Mutating a nanobody against a helical ESAT-6-like protein

A helical surface that mixes hydrophobic and charged side chains poses an awkward problem: a binder has to cover the greasy parts without burying a charge that has no partner. The target here was an ESAT-6-like protein from Thermomonosporaceae, possibly one domain of it, and the site spanned two helical stretches and the loop between them. The binder was a nanobody. All structures and binding effects described here were predicted by computation, and none was measured.

Target sequence: MSYSSMDFGAMQQAYATFQAKFTQMQSELDDLEKSVESKLAQWEDDAKNAYFDAKRQWEQSAQEIGRVLQQLGEVINFSSETGQSTVRTNVNLISG

Starting nanobody: DVQLQESGGGSVQAGGSLTLSCTASGLISSIDMMGWYRQAPGKERELIATIFPFGITNYKDSVQGRFIITRDNTGDNTKSTVTLQMNRLKPEDTAVYYCNTRDLETGASTWGQGTRVTVSS

Predicted starting complex, target first:
């Protein structure tokens, strides 16, 4: 396919899908964190430390993905006026 | 109910490598934590490697950089398999290694029977 309006339409749809899946993942992670932390007193120290390390990594990744999505949304809007996108989305992060 | 079976233990000379495998059967949630513990003779059991949802891992300092935990959730026939690749083994890695899983939503935890690893100098 050429660099046409179809390319931008497909990209906008892929972006919206990725954004929706990311929001769903954040909600699921929030629920999981609440469940774990309500029972965490029963865990041994090494397991607690491993959990908080994983939580920190999830939170850092979510912040970075959120920032990238905001930037991609801005570039996609700008690029649709010029007929081309210069940004690639890493959809492998949300395929499951 | 979840049942765990470890395999891959054995004897190896220092500097060698072994791969441990843990196969979970039964109802396994995709929202779980799986890990490897080990217990050396005369010592307390210690958590050495974990893998969380989305592939997030954690390692005890004594194995960081030498051990790699991975998880493969394949098909209807195998619910979950976790491996521990152990490289540059040292005599102090000699222990019985146990696989553990914990369902993060319910808190339910299951242990394997253990597999023995012996590292000779």
């Amino acid at each position: 396919m050429s660099y046409s309006s179809m390319d931008f339409g497909a990209m906008q749809q892929a972006y919206a899908t990725f954004q929706a899946k990311f929001t769903q993942m954040q909600s699921e992670l929030d629920d999981l964190e609440k469940s774990v932390e309500s029972k965490l007193a029963q865990w041994e120290d090494d397991a607690k430390n491993a959990y908080f390390d994983a939580k920190r990594q999830w939170e850092q990744s979510a912040q970075e993905i959120g920032r990238v999505l905001q930037q991609l949304g801005e570039v996609i809007n700008f690029s649709s006026e010029t007929g081309q996108s210069t940004v690639r989305t890493n959809v492998n992060l949300i395929s499951g | 109910d979840v049942q765990l079976q470890e395999s891959g233990g054995g004897s190896v000379q220092a500097g060698g490598s072994l791969t441990l495998s843990c196969t979970a059967s039964g109802l396994i949630s995709s929202i779980d934590m799986m890990g490897w513990y080990r217990q050396a003779p005369g010592k307390e059991r210690e958590l050495i490697a974990t893998i969380f949802p989305f592939g997030i891992t954690n390692y005890k300092d004594s194995v960081q950089g030498r051990f790699i935990i991975t998880r493969d959730n394949t098909g209807d026939n195998t619910k979950s398999t976790v491996t521990l690749q152990m490289n540059r083994l040292k005599p102090e890695d000699t222990a019985v290694y146990y696989c553990n899983t914990r369902d993060l939503e319910t808190g339910a935890s299951t242990w394997g029977q253990g597999t023995r690893v012996t590292v000779s100098s």

Residues are numbered sequentially along each chain, without an antibody numbering scheme. Mutations were always in the nanobody, and each trial was compared with the working design, the best one up to that point.

Trial 1. M to L at position 33 (CDR1) and R to D at position 102 (CDR3) made the modelled interface deteriorate sharply. M33 had rested against the target's W43 and A47, while R102 lay on W43 and formed a salt bridge with E44. The variant could not be placed reliably. Aspartate would face E44 with a like charge, a plausible cause, though the leucine may have contributed.

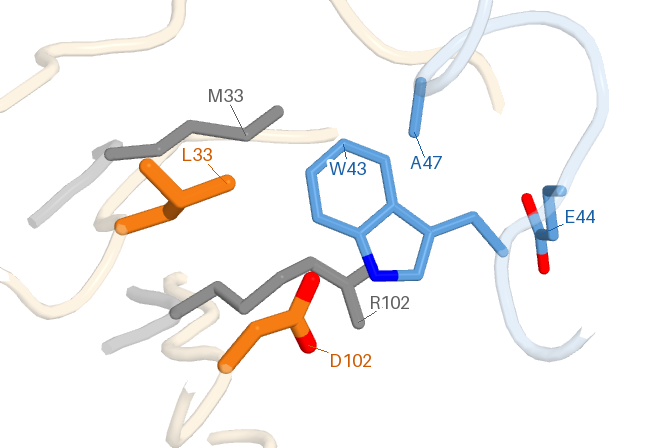
M to L at 33 and R to D at 102 near target W43, E44 and A47, with old side chains gray, new ones orange and target residues blue. Dashes in these pictures mark polar contacts in a single prediction; only those that persist from model to model count as bonds in the text.

Trial 2. With F to Y at position 52 and P to Y at position 53, both in CDR2, the modelled interface deteriorated badly. F52 had covered the target's A50, Y51 and A54, and P53 just grazed L32. No dependable binding mode emerged. A hydroxyl in that largely nonpolar patch could be costly, as could replacing a compact, rigid proline with a large ring.

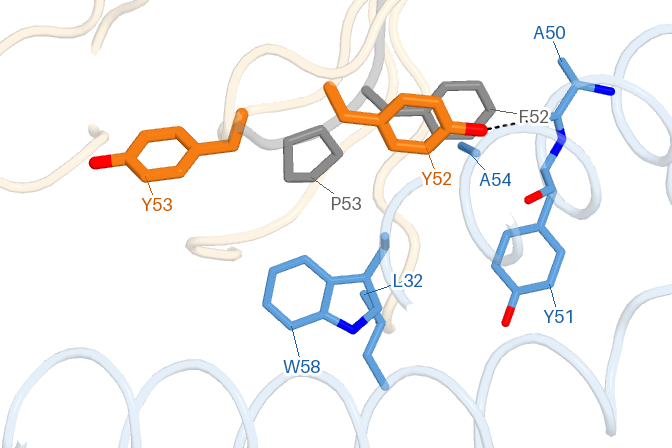
F to Y at 52 and P to Y at 53, with target L32, A50, Y51, A54 and W58.

Trial 3. T to L at position 50 (CDR2) and L to E at position 104 (CDR3) produced a large deterioration in the modelled interface. T50 had only brushed the target's A50, but L104 sat among its L32, V36 and W43. The variant's placement was uncertain. A carboxylate suits such hydrophobic neighbors poorly, although the mutation at 50 could also have been responsible.

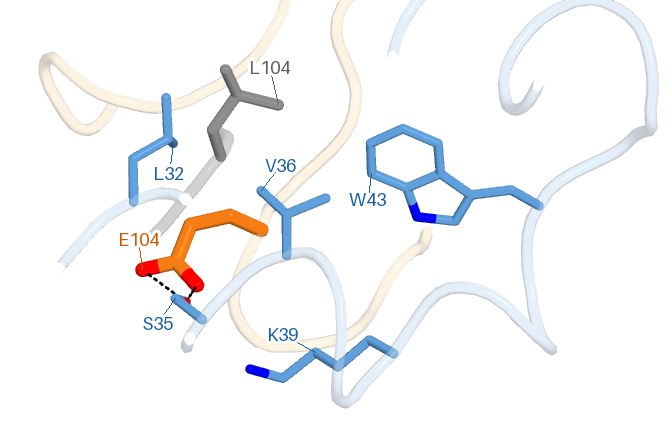
L to E at 104, with target L32, S35, V36, K39 and W43.

Trial 4. When F to Y at position 52 was paired with R to Y at position 102, the modelled interface deteriorated severely. Again there was no trustworthy complex to inspect. Tyrosine at 102 could not reproduce the salt bridge to the target's E44, and tyrosine at 52 brought a polar group toward A50, Y51 and A54. Their effects could not be separated.

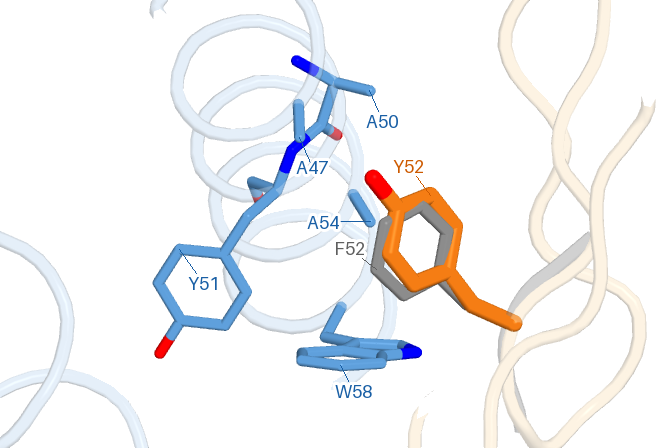
F to Y at 52, overlaid on the earlier design's pose, with target A47, A50, Y51, A54 and W58.

Trial 5. P to V at position 53 and N to L at position 58, both in CDR2, left the modelled interface much poorer. P53 had lightly touched the target's L32, and N58 lay against A50. The variant found no convincing position. Losing proline may have loosened the loop, or leucine may have fitted badly against the helix.

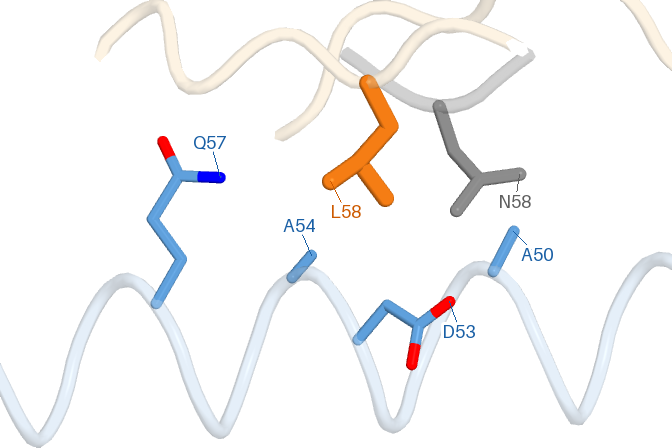
N to L at 58, with target A50, D53, A54 and Q57.

Trial 6. F to Y at position 54 (CDR2) improved the modelled interface. The ring kept its contacts with the target's M25 and L29, and the variant gained a hydrogen bond from Y54 to E28. Tyrosine probably suited this boundary between nonpolar and acidic surface because its hydroxyl had a partner waiting. This variant became the working design.

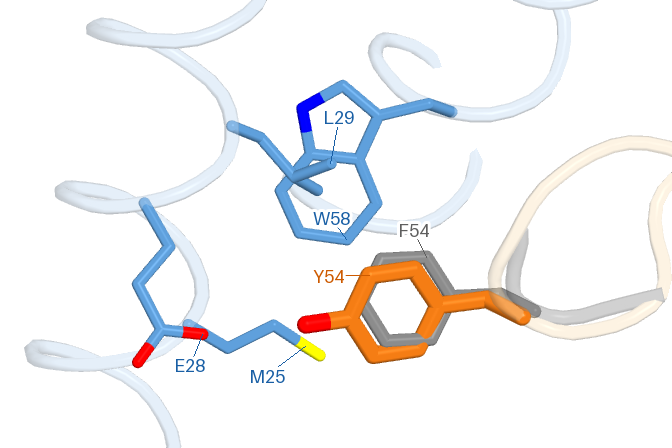
F to Y at 54, with target M25, E28, L29 and W58.

Trial 7. After S to R at position 30 (CDR1) and Y to L at position 54, the modelled interface deteriorated greatly. S30 had made no lasting target contact, whereas Y54 engaged M25, L29 and E28. No reliable arrangement was found. Leucine lacks both the flat ring and the hydroxyl, which could explain the loss, but the arginine was not tested separately.

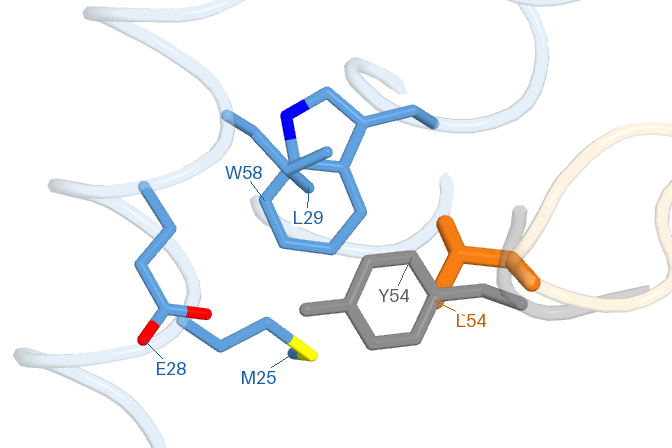
Y to L at 54, overlaid on the earlier design's pose, with target M25, E28, L29 and W58.

Trial 8. F to N at position 52 and R to L at position 102 caused the modelled interface to deteriorate. N52 touched the target's W58 instead of A50, Y51 and A54. L102 lay against W43, A47 and Y51, with no salt bridge to E44. The nanobody shifted, bringing its M33, Y54 and I56 against the target's A54, E28 and M25, respectively. Meanwhile M33 left W43, and framework residue Y37 lost its hydrogen bond and packing with E44. The new contacts apparently did not make up for the lost ones.

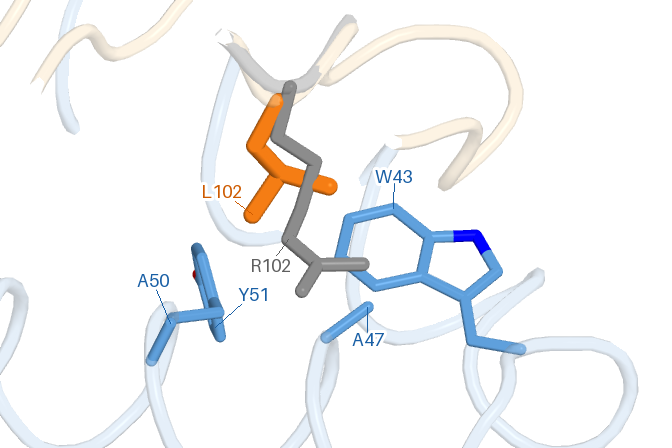
R to L at 102, with the old binder overlaid on the new pose, near target W43, A47, A50 and Y51.

Trial 9. T to V at position 50, on its own, made the modelled interface deteriorate steeply. Valine skimmed the target's A50 just as threonine had, yet the whole nanobody moved. Its Y54 gained packing against E28 and L32, and N58 against A54, but I31 came away from L32 and Y37 lost its hold on E44. Since this mutation only exchanges a hydroxyl for a methyl, the hydroxyl may have supported the nanobody's own structure. That would also fit the leucine in trial 3.

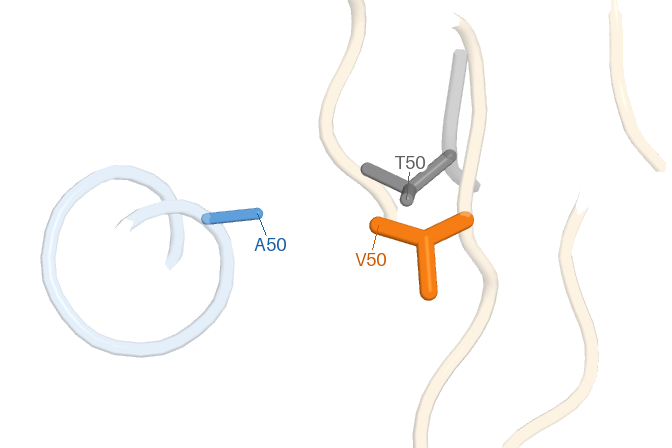
T to V at 50, beside target A50.

Trial 10. With I to H at position 31 (CDR1) and F to V at position 52, the modelled interface deteriorated. H31 still met the target's L32. V52 touched A54 and W58 but no longer covered A50 or Y51, and the nanobody's Y37 lost its packing against E44. Valine was probably too small to replace the ring, though the more polar histidine may have shared the blame.

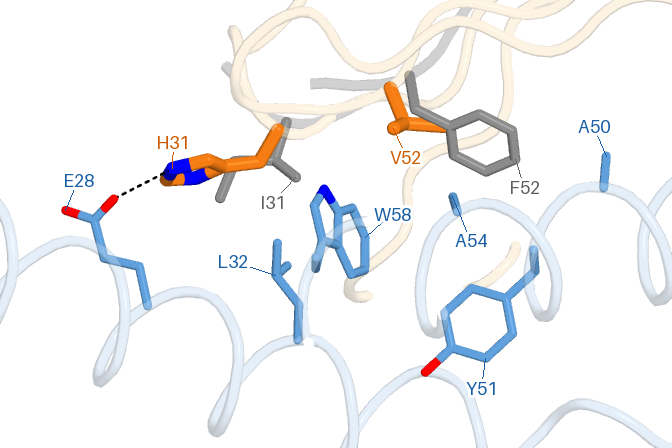
F to V at 52 and I to H at 31, with target E28, L32, A50, Y51, A54 and W58.

Trial 11. I to S at position 31 and Y to G at position 54 brought a major deterioration of the modelled interface. The variant had no well-defined position on the target. Both mutations removed nonpolar bulk, from beside the target's L32 and from M25 and L29, and glycine also gave up the hydroxyl that bonded to E28. Together they probably left too little to grip that helix.

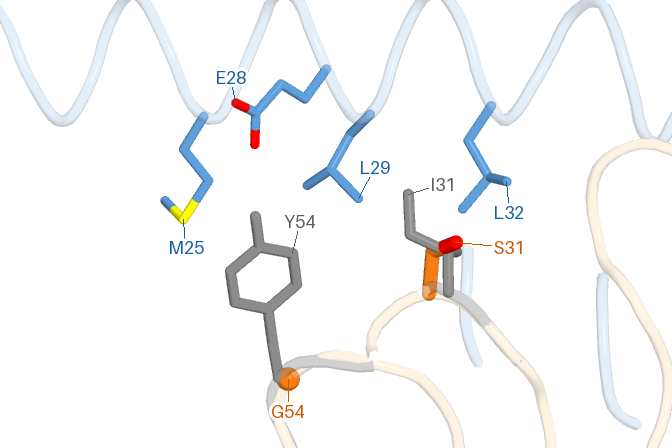
Y to G at 54 and I to S at 31, overlaid on the earlier design's pose, with target M25, E28, L29 and L32.

Trial 12. The modelled interface deteriorated on changing I to W at position 56 (CDR2) and E to D at position 105 (CDR3). W56 kept the target's Q57 and W58 but lost A54. E105 had made only glancing contact with L32, S35 and K39 in the working design, and both D105 and its neighbor L104 now formed backbone hydrogen bonds with S35. The nanobody's Y37 again lost its packing against E44. Tryptophan may have been too bulky to sit close to the helix, but neither mutation was isolated.

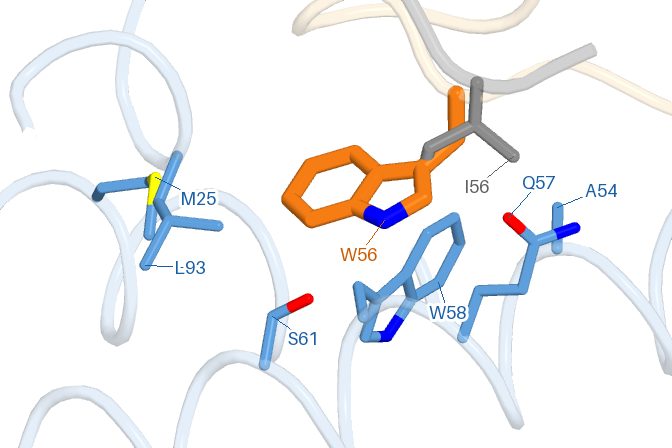
I to W at 56, with target M25, A54, Q57, W58, S61 and L93.

Trial 13. I to V at position 31 together with N to V at position 58 improved the modelled interface. V31 kept the contact with the target's L32. In the working design, N58 had touched A50 and hydrogen-bonded to D53; V58 gave up that bond and lay across A50, D53 and A54. A short, branched side chain may suit the flat surface that alanines leave, perhaps better than the longer leucine of trial 5. Both mutations were carried forward, with the credit undivided.

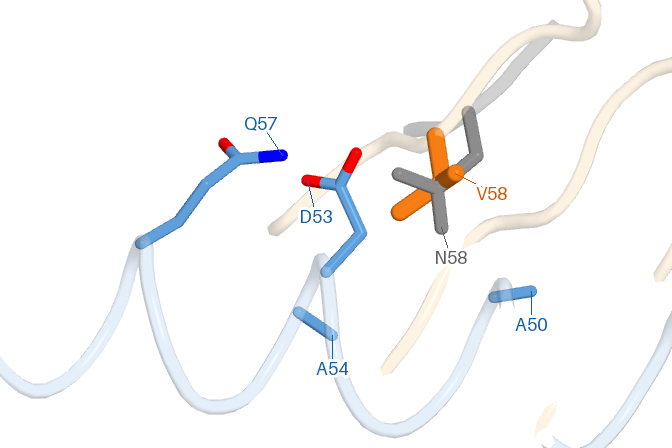
N to V at 58, with target A50, D53, A54 and Q57.

Trial 14. I to V at position 56 and G to S at position 107 (CDR3) gave an improvement in the modelled interface. V56 retained the target's A54, Q57 and W58. Where glycine had scarcely reached K39, S107 rested against it and hydrogen-bonded to W43. The nanobody's P53 also gained a backbone hydrogen bond with W58. The smaller valine may have let CDR2 settle closer while serine added a polar anchor, though either could account for the gain. Both joined the working design.

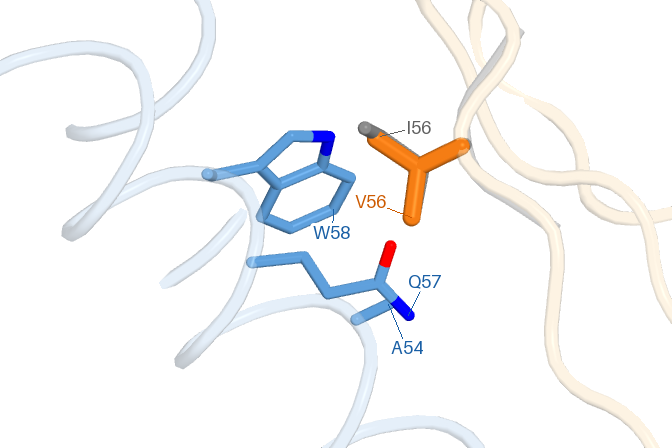
I to V at 56, with target A54, Q57 and W58.

Trial 15. S to H at position 30 made the modelled interface deteriorate markedly. Neither serine nor histidine held a persistent contact with the target, so the contacts did not explain the result.

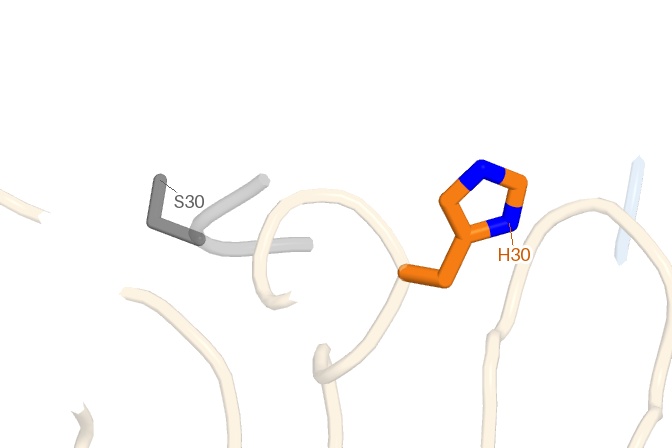
S to H at 30, with the old binder overlaid on the new pose and no target residue near enough to draw.

Trial 16. Combining S to H at position 30 with D to S at position 32 (CDR1) left the modelled interface about level. H30 now leaned on the target's E28 and hydrogen-bonded to it, while position 32 stayed out of contact and the nanobody's P53 lost touch with L32. The gain and loss may have offset each other. The working design was kept.

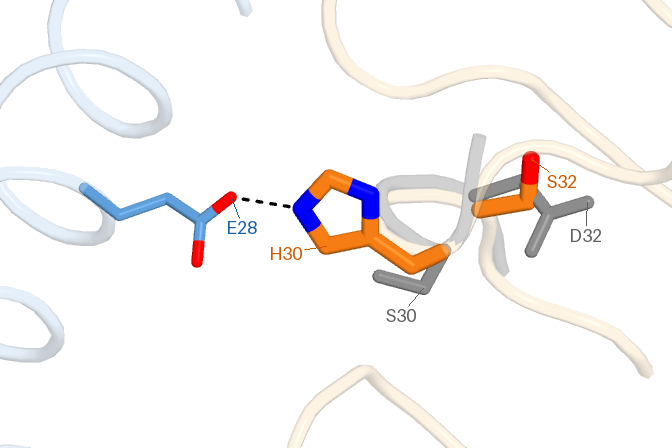
S to H at 30 and D to S at 32, with target E28.

Trial 17. D to S at position 32 alone made no appreciable difference to the modelled interface. Neither side chain engaged the target consistently, which probably explains why removing the charge mattered so little. The mutation was not adopted.

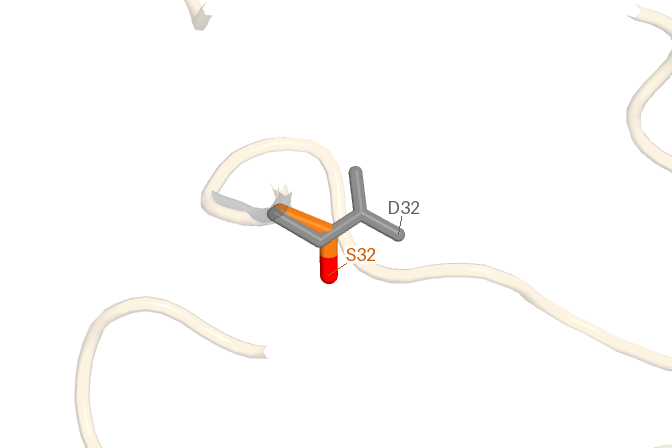
D to S at 32, with no target residue near enough to draw.

Trial 18. With I to K at position 28 (CDR1) and S to H at position 30, the modelled interface was essentially unchanged. Neither position had a stable target contact before or after. Histidine at 30 had thus been tolerated in two pairings despite its large penalty alone, a discrepancy the contacts did not resolve. The working design stayed as it was.

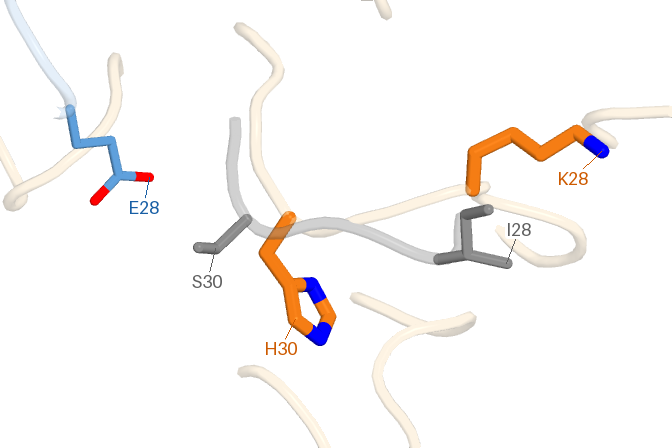
S to H at 30 and I to K at 28, with target E28.

The best design overall came from trial 14. It carried V at positions 31, 56 and 58, Y at 54 and S at 107, and its interface was confidently predicted and far better than the starting one.

Final nanobody: DVQLQESGGGSVQAGGSLTLSCTASGLISSVDMMGWYRQAPGKERELIATIFPYGVTVYKDSVQGRFIITRDNTGDNTKSTVTLQMNRLKPEDTAVYYCNTRDLETSASTWGQGTRVTVSS

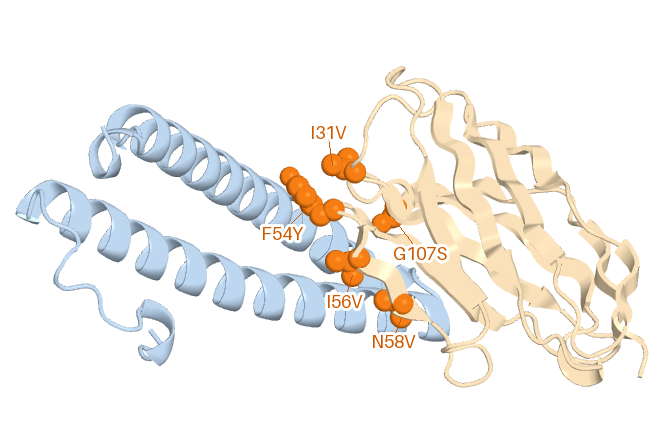
The final complex, with the target pale blue, the nanobody pale orange and side chains that differ from the start shown as orange spheres.

For this target, the predictions favored a hydrophobic center with polar groups placed where they had partners. In CDR2, that meant F52 over the target's A50, Y51, A54 and W58, P53 beside L32 and W58, and Y54 covering M25 and L29 while bonding to E28. Compact valines at 56 and 58 lay along the target helix from A50 to W58, and another at 31 met L32. Only the tyrosine's benefit was shown by a single mutation.

Around the target's loop, the favored design kept M33, R102 and L104 against W43, with the small polar S107 hydrogen-bonding to it. The framework took part too, through Y37 bonding to E44, L47 against D46 and A47, and K60 forming a salt bridge with D46. Every variant that replaced R102 fared worse, although its salt bridge to E44 was absent from the final model.

The predictions argued against replacing T50 with a hydrophobic residue, despite its faint target contact, and against histidine at 30 on its own. With less certainty, because these mutations came in pairs, they also disfavored acids at 102 or 104, replacing F52 or P53, losing the ring at 54, polar residues at 31 and a bulky side chain at 56.